# Fitting a nanobody to a SKP1-like protein

A largely helical site on a SKP1-like protein from flowering plants (Mesangiospermae) posed a familiar chemical problem: how to cover nonpolar side chains without burying nearby polar groups unpaired. Every structure and binding outcome described here was computed, not measured.

Target sequence: MADNGGKKITLKSSDGEEFEVPEVVAMESQTIRHMIEDDCAENSIPLPNVNSKILSKVIEYCKKHVAAAEAASSKASTEEGTAAAASVTKPSDEDLKTWDAEFVKVDQGTLFDLILAANYLNIKGLLDLTCQTVADMIKGKSPEEIRKTFNIKNDFSPEEEEEIRRENQWAFE

Starting nanobody: QLQLVESGGGLVQAGGSMRLSCAASRNIFGYVVGWHRQAPGKQRELVAKIILFRTDYADSVKGRFTISRDNTKNTVYLQMNSLKVEDTAVYYCAAVEFFLLPSYWGQGTQVTVSS

Co-folded model of the target and the binder:
């Protein structure tokens, strides 16, 4: 297939850095897919709302998920002629979930920038992963656990902290 | 110090529509942002909140009110449709950072719905 010449897409970050990626990786973005299908991606696709740090991480996510999808596809098998019936239950789904969990172990600012990029680029899997990560951070933890996790110093007295919790319960329930 | 400024309030007839804006002095994407209201003689109540792209609404406004955000303007909106006289209140924008306890509140904007 035309994987070498016609299958590369150049993405240009808001700070001017260019990333050349396989077309199949770029197509994980519905926004970019539409540009490619409309023949608008001949040279490069500017992404004015995504800086180079975040774009590189988006590309990393997309590459991993394309590779996983291709691996799953190649394991579709025909089991014929052998007694070694290896109808294989794929462990790759757990491997990808483990990878995703590590991928989102980033500082708060990076996590939010990834959410914005996933939304802008319409990358549903990345958006779901990053939004769920933030939701889990808030719903499953007490304020003290959150402060400990992110090394946030608590300067409030116990009485002040309790008053703040009561006033802000609406945000955390 | 985060500052929040509400705007867009005023007088509107019942059945009408109005959009409130909550402009933040800096990026508030890392905050839970809520619209609250306080009618005369009543306690302040949460009307709607947004966390990232997830929204939640009080039952009394569900289907009529929509909270949304524009991250390029650091602004959260409350679109209020099919307004009723009982929606008359001072509307407040509040934001609580995900990982910090203190909240930030605006000064409020009056919404008056006439019959």
């Amino acid at each position: 297939m035309a994987d070498n010449g016609g299958k590369k897409i150049t993405l240009k970050s808001s700070d001017g850095e260019e990333f050349e990626v396989p077309e199949v990786v770029a197509m994980e973005s519905q926004t970019i897919r539409h540009m490619i299908e409309d023949d608008c991606a001949e040279n490069s696709i500017p992404l004015p709302n995504v800086n180079s740090k975040i774009l590189s991480k988006v590309i990393e996510y997309c590459k991993k998920h394309v590779a996983a999808a291709e691996a799953a596809s190649s394991k579709a098998s025909t089991e014929e002629g052998t007694a070694a019936a290896a109808s294989v239950t794929k462990p790759s789904d757990e491997d990808l979930k483990t990878w995703d969990a590590e991928f989102v172990k980033v500082d708060q600012g990076t996590l939010f920038d990834l959410i914005l990029a996933a939304n802008y680029l319409n990358i549903k899997g990345l958006l779901d992963l990053t939004c769920q990560t933030v939701a889990d951070m808030i719903k499953g933890k007490s304020p003290e656990e959150i402060r400990k996790t992110f090394n946030i110093k608590n300067d409030f007295s116990p009485e002040e902290e309790e008053e703040i919790r009561r006033e802000n319960q609406w945000a955390f329930e | 110090q985060l500052q929040l400024v509400e705007s867009g309030g005023g007088l509107v007839q019942a059945g009408g529509s109005m959009r409130l804006s909550c402009a933040a002095s800096r990026n508030i994407f890392g905050y839970v942002v809520g619209w609250h209201r306080q009618a005369p003689g009543k306690q302040r109540e949460l009307v709607a909140k947004i966390i990232l792209f997830r929204t939640d609404y009080a039952d009394s406004v569900k289907g009529r009110f929509t909270i949304s955000r524009d991250n390029t303007k650091n602004t959260v909106y409350l679109q209020m449709n099919s307004l009723k006289v009982e929606d008359t209140a001072v509307y407040y924008c509040a934001a609580v950072e995900f990982f910090l306890l203190p909240s930030y509140w605006g000064q409020g904007t009056q919404v008056t719905v006439s019959s």

Each round made one or two swaps in the template, the best nanobody so far. Numbering runs sequentially along each chain, not by an antibody scheme, and CDR1 to CDR3 are the nanobody's variable loops.

## Round 1: F98Y

F98, in CDR3, rested against target F112, V134 and I138. With F98Y, predicted affinity declined from the template's. No reliable pose emerged, but the added hydroxyl may have been costly to bury among nonpolar groups.

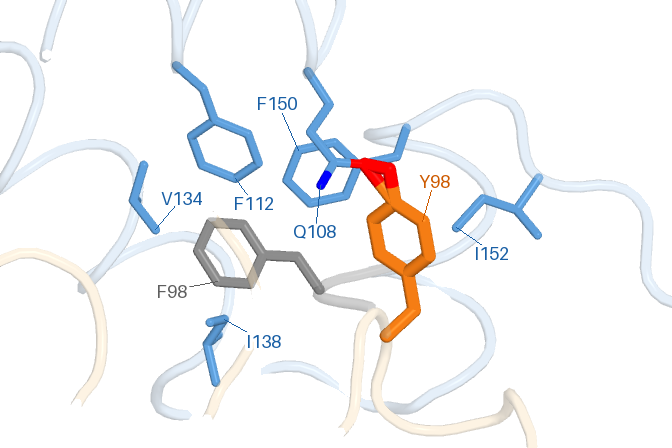
F98Y near target F112, V134 and I138, with the old side chain gray, the new one orange and target residues blue. Dashes in these pictures mark polar contacts in a single prediction; the text follows the consensus of the predictions, so the two can differ.

## Round 2: R54M/A94W

R54 in CDR2 grazed target A135, while A94 in CDR3 lay against target W170. The R54M/A94W variant was predicted to associate less readily than the template. Its placement was uncertain; crowding of W170 was plausible, but neither swap was tested alone.

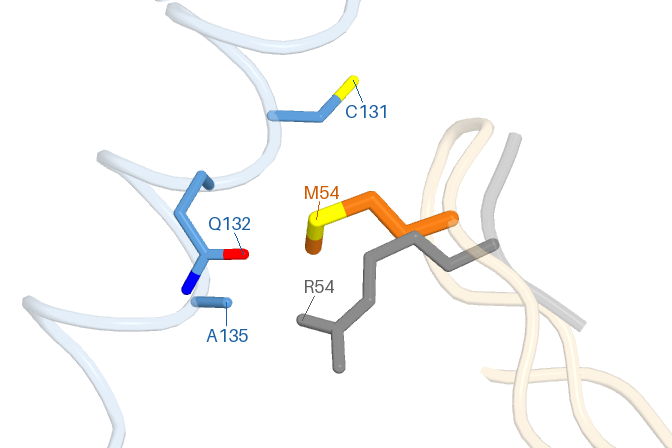
R54M beside target C131, Q132 and A135.

## Round 3: F98R/F99I

In CDR3, F98 met target F112, V134 and I138, and F99 met target Q108, F150 and I152. F98R/F99I was expected to weaken binding. The new contacts could not be trusted, although burying a charge or losing two rings could have been responsible.

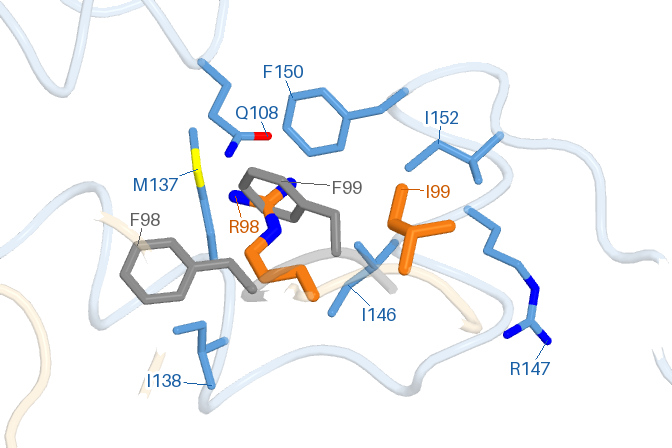
F98R/F99I laid onto the earlier pose, near target I138, F150 and I152.

## Round 4: F53Y/P102S

F53 in CDR2 touched target I115, N119 and L127, and P102 in CDR3 touched target F156. F53Y/P102S was modelled as an equally effective binder, so the template stayed. Y53 hydrogen-bonded to N119 but left I115, while S102 found no steady partner. Gains and losses may have cancelled.

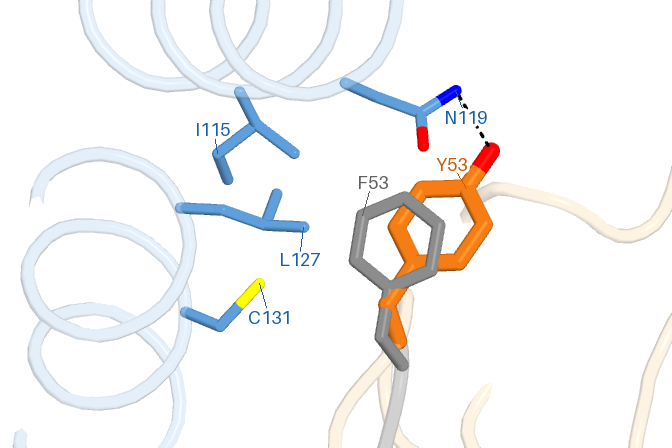
F53Y among target I115, N119, L127 and C131.

## Round 5: F29Y/G34V

In CDR1, F29 leaned on target I115 and L116, and G34 just reached target W170. Computed affinity fell with F29Y/G34V. No dependable pose was available to distinguish a poorly placed hydroxyl from a crowded valine.

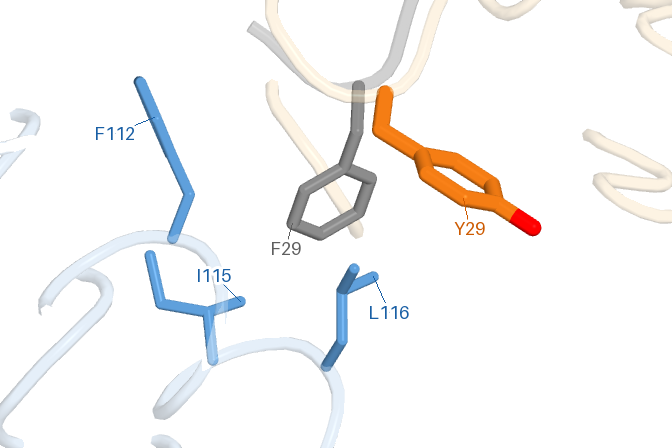
F29Y near target F112, I115 and L116.

## Round 6: E97L

E97 in CDR3 made only glancing contact with target F172. The E97L variant was predicted to bind less readily than the template. Its pose was unresolved, and the slight original contact did not explain the loss.

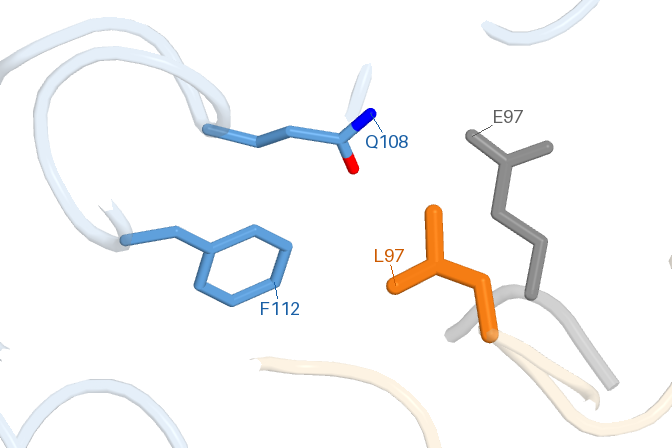
E97L with target Q108 and F112.

## Round 7: F98L/L101G

In CDR3, F98 contacted target F112, V134 and I138, while the L101 backbone hydrogen-bonded to target N168. F98L/L101G was expected to leave binding about as it was, and was not kept. Although the pose was uncertain, leucine may have preserved enough nonpolar character at 98, and a backbone bond needs no side chain.

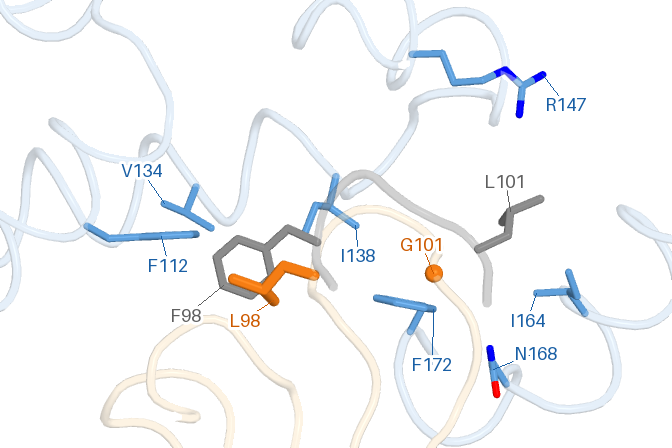
F98L/L101G with target F112, V134, I138 and N168.

## Round 8: L100T/L101G

L100 in CDR3 brushed target F172, next to the backbone bond from L101 to target N168. As a variant of the template, L100T/L101G was a stronger predicted binder, and it became the new template.

T100 lay against target R147 and formed a backbone hydrogen bond with it, while G101 kept the N168 bond. F99 lost target Q108, and P102 loosened from target F156. The loop had probably settled differently, though neither swap could be credited alone.

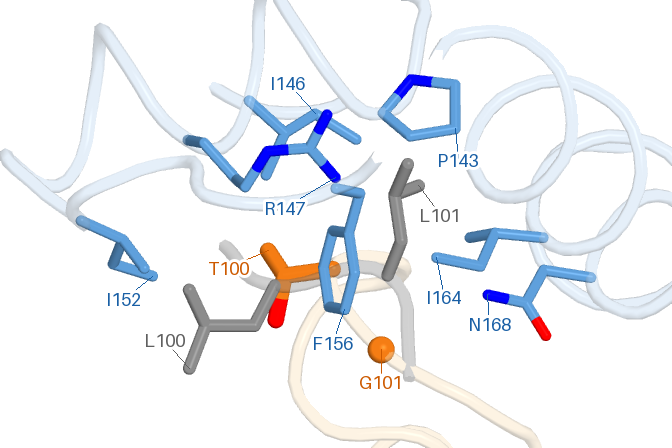
L100T/L101G near target P143, I146, R147 and N168.

## Round 9: A94F/F99Y

In CDR3, A94 still touched target W170, while F99 now met target I138, A171 and F172. Predicted affinity declined with A94F/F99Y, and no trustworthy pose resulted. Both large rings tried at 94 had accompanied losses, suggesting limited room, although the hydroxyl at 99 could also have contributed.

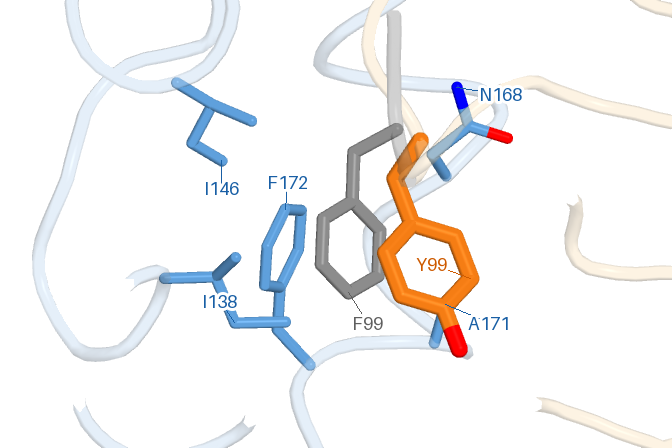
F99Y among target I138, I146, A171 and F172.

## Round 10: A95W

A95 in CDR3 scarcely reached target W170. The A95W variant was computed to associate less readily than the template. It could not be placed reliably; perhaps the bulky ring disturbed the base of the loop.

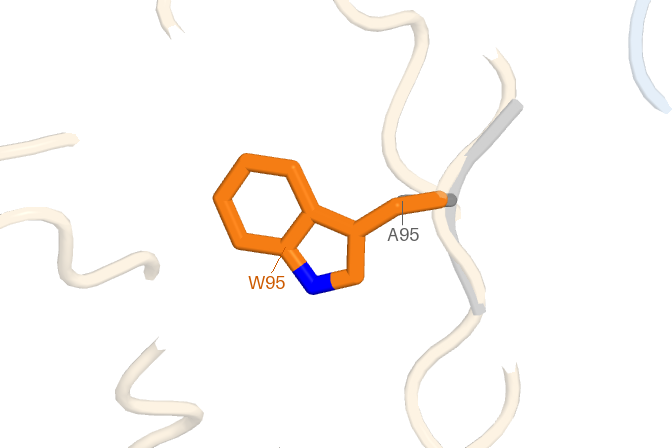
A95W laid onto the earlier pose, with no target residue close enough to draw.

## Round 11: L52G/R54T

In CDR2, L52 pressed against target I115, C131 and V134, while R54 skimmed target C131 and Q132. L52G/R54T was expected to improve binding greatly, and both swaps were carried forward.

G52 made only light contact, but T54 hydrogen-bonded to target K139. Elsewhere, F29 reached target T130, the F53 backbone bonded to target Q132, and framework D70 formed a salt bridge with target K124. Removing bulk and a positive charge together apparently let the nanobody reseat along this helical surface.

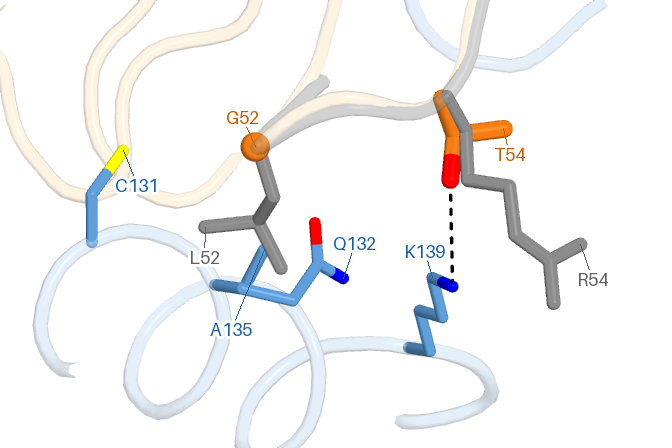
L52G/R54T near target C131, Q132, A135 and K139, with the old binder laid onto the new pose.

## Round 12: F53Y/P102L

F53 now lay against target D128 and C131, while P102 lightly touched target F156, I164 and N168. F53Y/P102L was modelled as a far weaker binder than the template.

L102 packed against F156 and I164, but Y53 lost C131 and the backbone bond to target Q132. The polar links to target K139 and K124 also disappeared, and these losses probably outweighed the added packing.

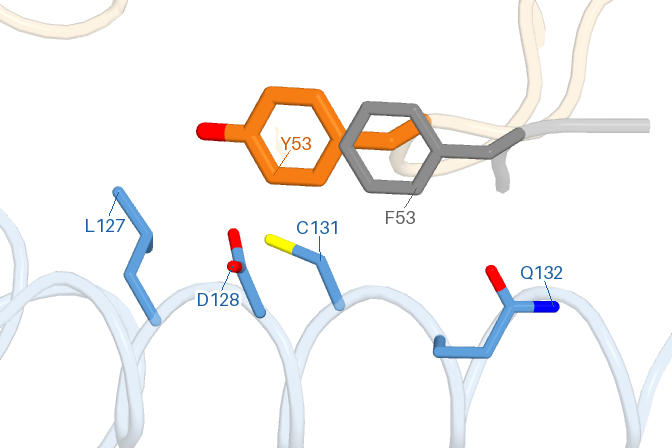
F53Y near target L127, D128, C131 and Q132.

## Round 13: I51L

I51 in CDR2 sat against target A135 and I138. Predicted affinity improved with I51L, which entered the template. Leucine touched the same two residues, so the contacts alone did not explain the gain; moving the branch away from the backbone may have eased the fit.

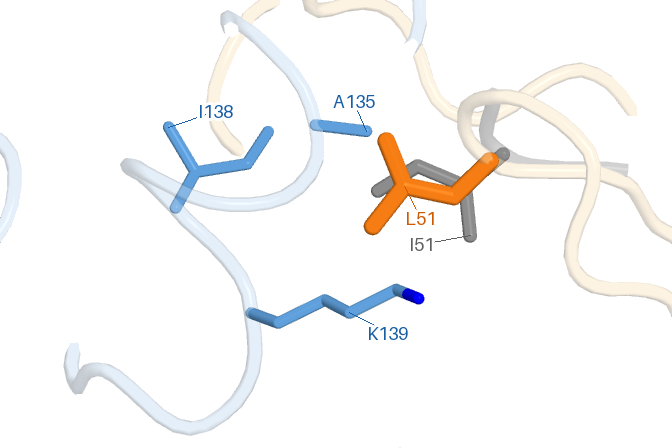
I51L beside target A135, I138 and K139.

## Round 14: V33M/F53Y

V33 in CDR1 grazed target W170, and F53 contacted target D128, C131 and Q132. The V33M/F53Y variant was predicted to associate far less readily than the template.

M33 remained marginal, while Y53 gained a hydrogen bond to D128 but left C131. Packing was also lost from F29 to target T130, T54 to target K139 and framework R69 to C131. The new bond apparently could not compensate.

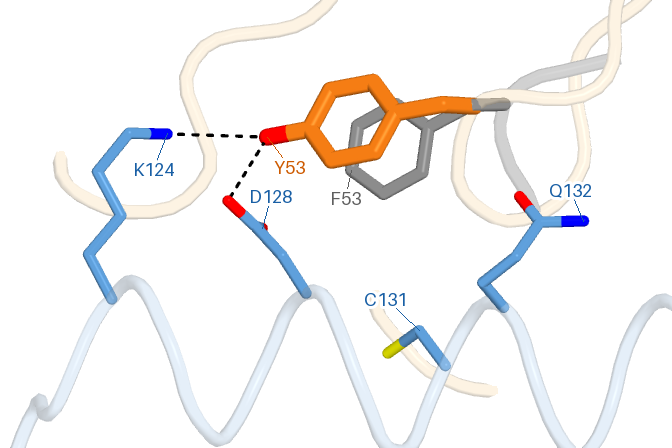
F53Y with target K124, D128, C131 and Q132.

## Round 15: L51I/G101F

L51 touched target A135 and I138, and G101 bonded through its backbone to target N168. L51I/G101F was expected to weaken binding sharply.

F101 kept that bond and reached target P143, I146, R147, I164 and F172, while I51 added target K139. However, F53 and R69 lost target C131, and F29 lost target T130. Reversing round 13 probably cost something, and the new ring may also have shifted the nanobody.

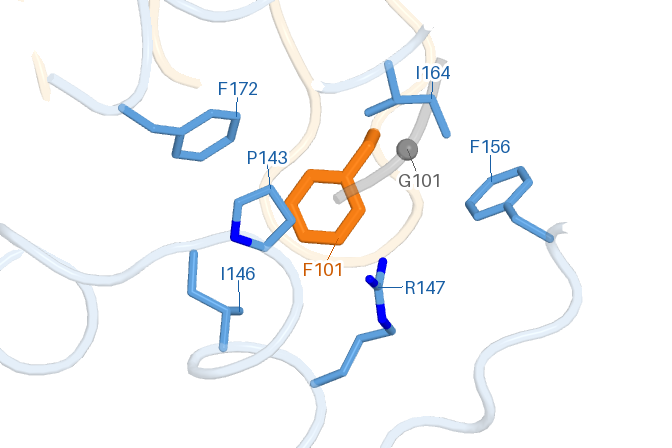
G101F among target P143, I146, R147, I164 and F172.

## Round 16: L51E/F53Y

In CDR2, L51 covered target A135 and I138, and F53 rested on target D128 and C131. As a variant of the template, L51E/F53Y was a much weaker predicted binder.

E51 retained only I138, Y53 bonded to D128 but lost C131, and T54 released target K139. A carboxylate probably suited the nonpolar patch poorly, though its effect could not be separated from the tyrosine's.

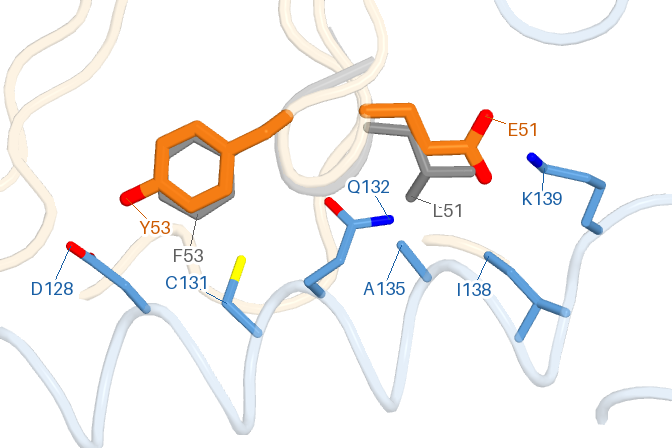
L51E/F53Y near target D128, C131, A135 and I138.

## Round 17: L51V/F99L

L51 met target A135 and I138, while F99 in CDR3 met target I138, I146, A171 and F172. With L51V/F99L, computed affinity showed no clear departure from the template, which was retained.

V51 kept both partners, and L99 kept all but I138. T54 lost target K139, while K49 in CDR2 gained a hydrogen bond to the F172 backbone. The smaller nonpolar side chains seemed to preserve enough packing.

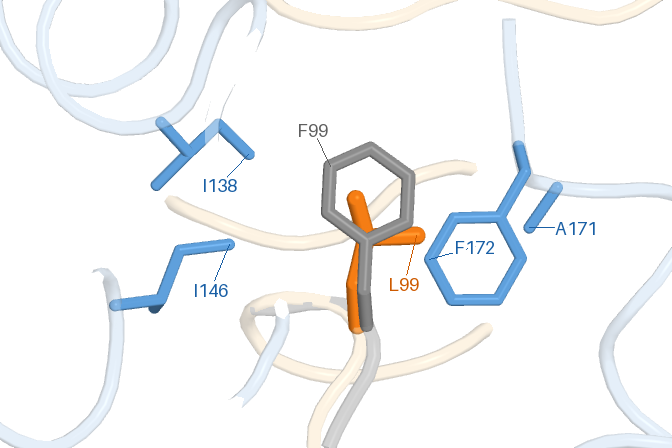
F99L among target I138, I146, A171 and F172.

## Round 18: F53Y

F53 lay against target D128 and C131, its backbone bonded to target Q132. The variant with F53Y alone was predicted to associate far less readily than the template.

Y53 kept only D128, and packing was lost from T54 to target K139, F98 to target F150 and F99 to target A171. The hydroxyl alone was thus enough for a large predicted loss, and probably contributed in rounds 12, 14 and 16. Its apparent tolerance in round 4 may have reflected the ring's different neighbours before CDR2 reseated.

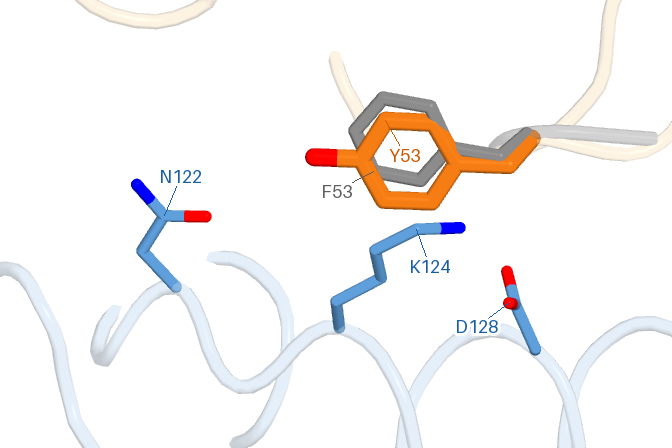
F53Y near target N122, K124 and D128, with the old binder laid onto the new pose.

## The final design

The best design was the round 13 template, carrying I51L/L52G/R54T/L100T/L101G. It was predicted to bind far better than the starting nanobody, and its interface was modelled with confidence.

Final sequence: QLQLVESGGGLVQAGGSMRLSCAASRNIFGYVVGWHRQAPGKQRELVAKILGFTTDYADSVKGRFTISRDNTKNTVYLQMNSLKVEDTAVYYCAAVEFFTGPSYWGQGTQVTVSS

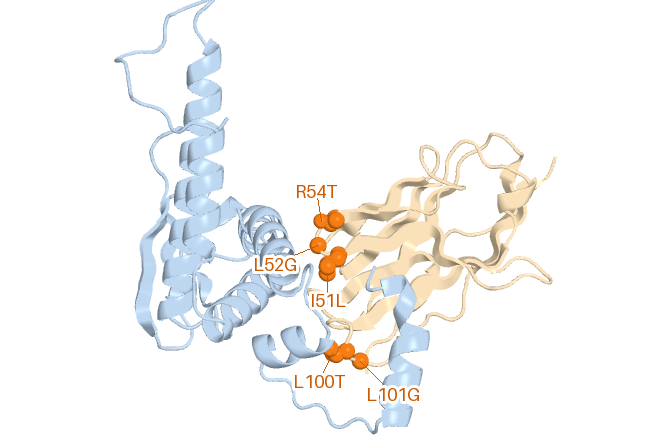
The final complex, with the target pale blue, the nanobody pale orange and side chains that differ from the start as orange spheres.

## What this target wants from a binder

The predictions favored nonpolar cover over three patches. Nanobody F29 met target I115, L127, T130 and C131. Nanobody L51, F98 and F99 gathered around target I138, with both rings also reaching target I146. Nanobody V32, H36, L46, A94 and V96 surrounded target W170. Leucine was preferred to isoleucine at 51, while valine there was tolerated together with leucine at 99.

Hydrogen bonds bordered this packing, joining nanobody K49 to the target W170 backbone, the F53 backbone to target Q132, T54 to target K139, N71 to target D128, and the G101 backbone and S103 to target N168. Small residues were favored in pairs: glycine and threonine at 52 and 54, and threonine and glycine at 100 and 101.

In the final arrangement, the predictions strongly favored phenylalanine over tyrosine at 53. Single swaps on earlier templates also argued against tyrosine at 98, leucine at 97 and tryptophan at 95. Paired swaps warned, less conclusively, against charge at 51 or 98 and large rings at 94 or 101. Above all, the predictions disfavored new local contacts that came at the expense of the fit along the target helix carrying C131.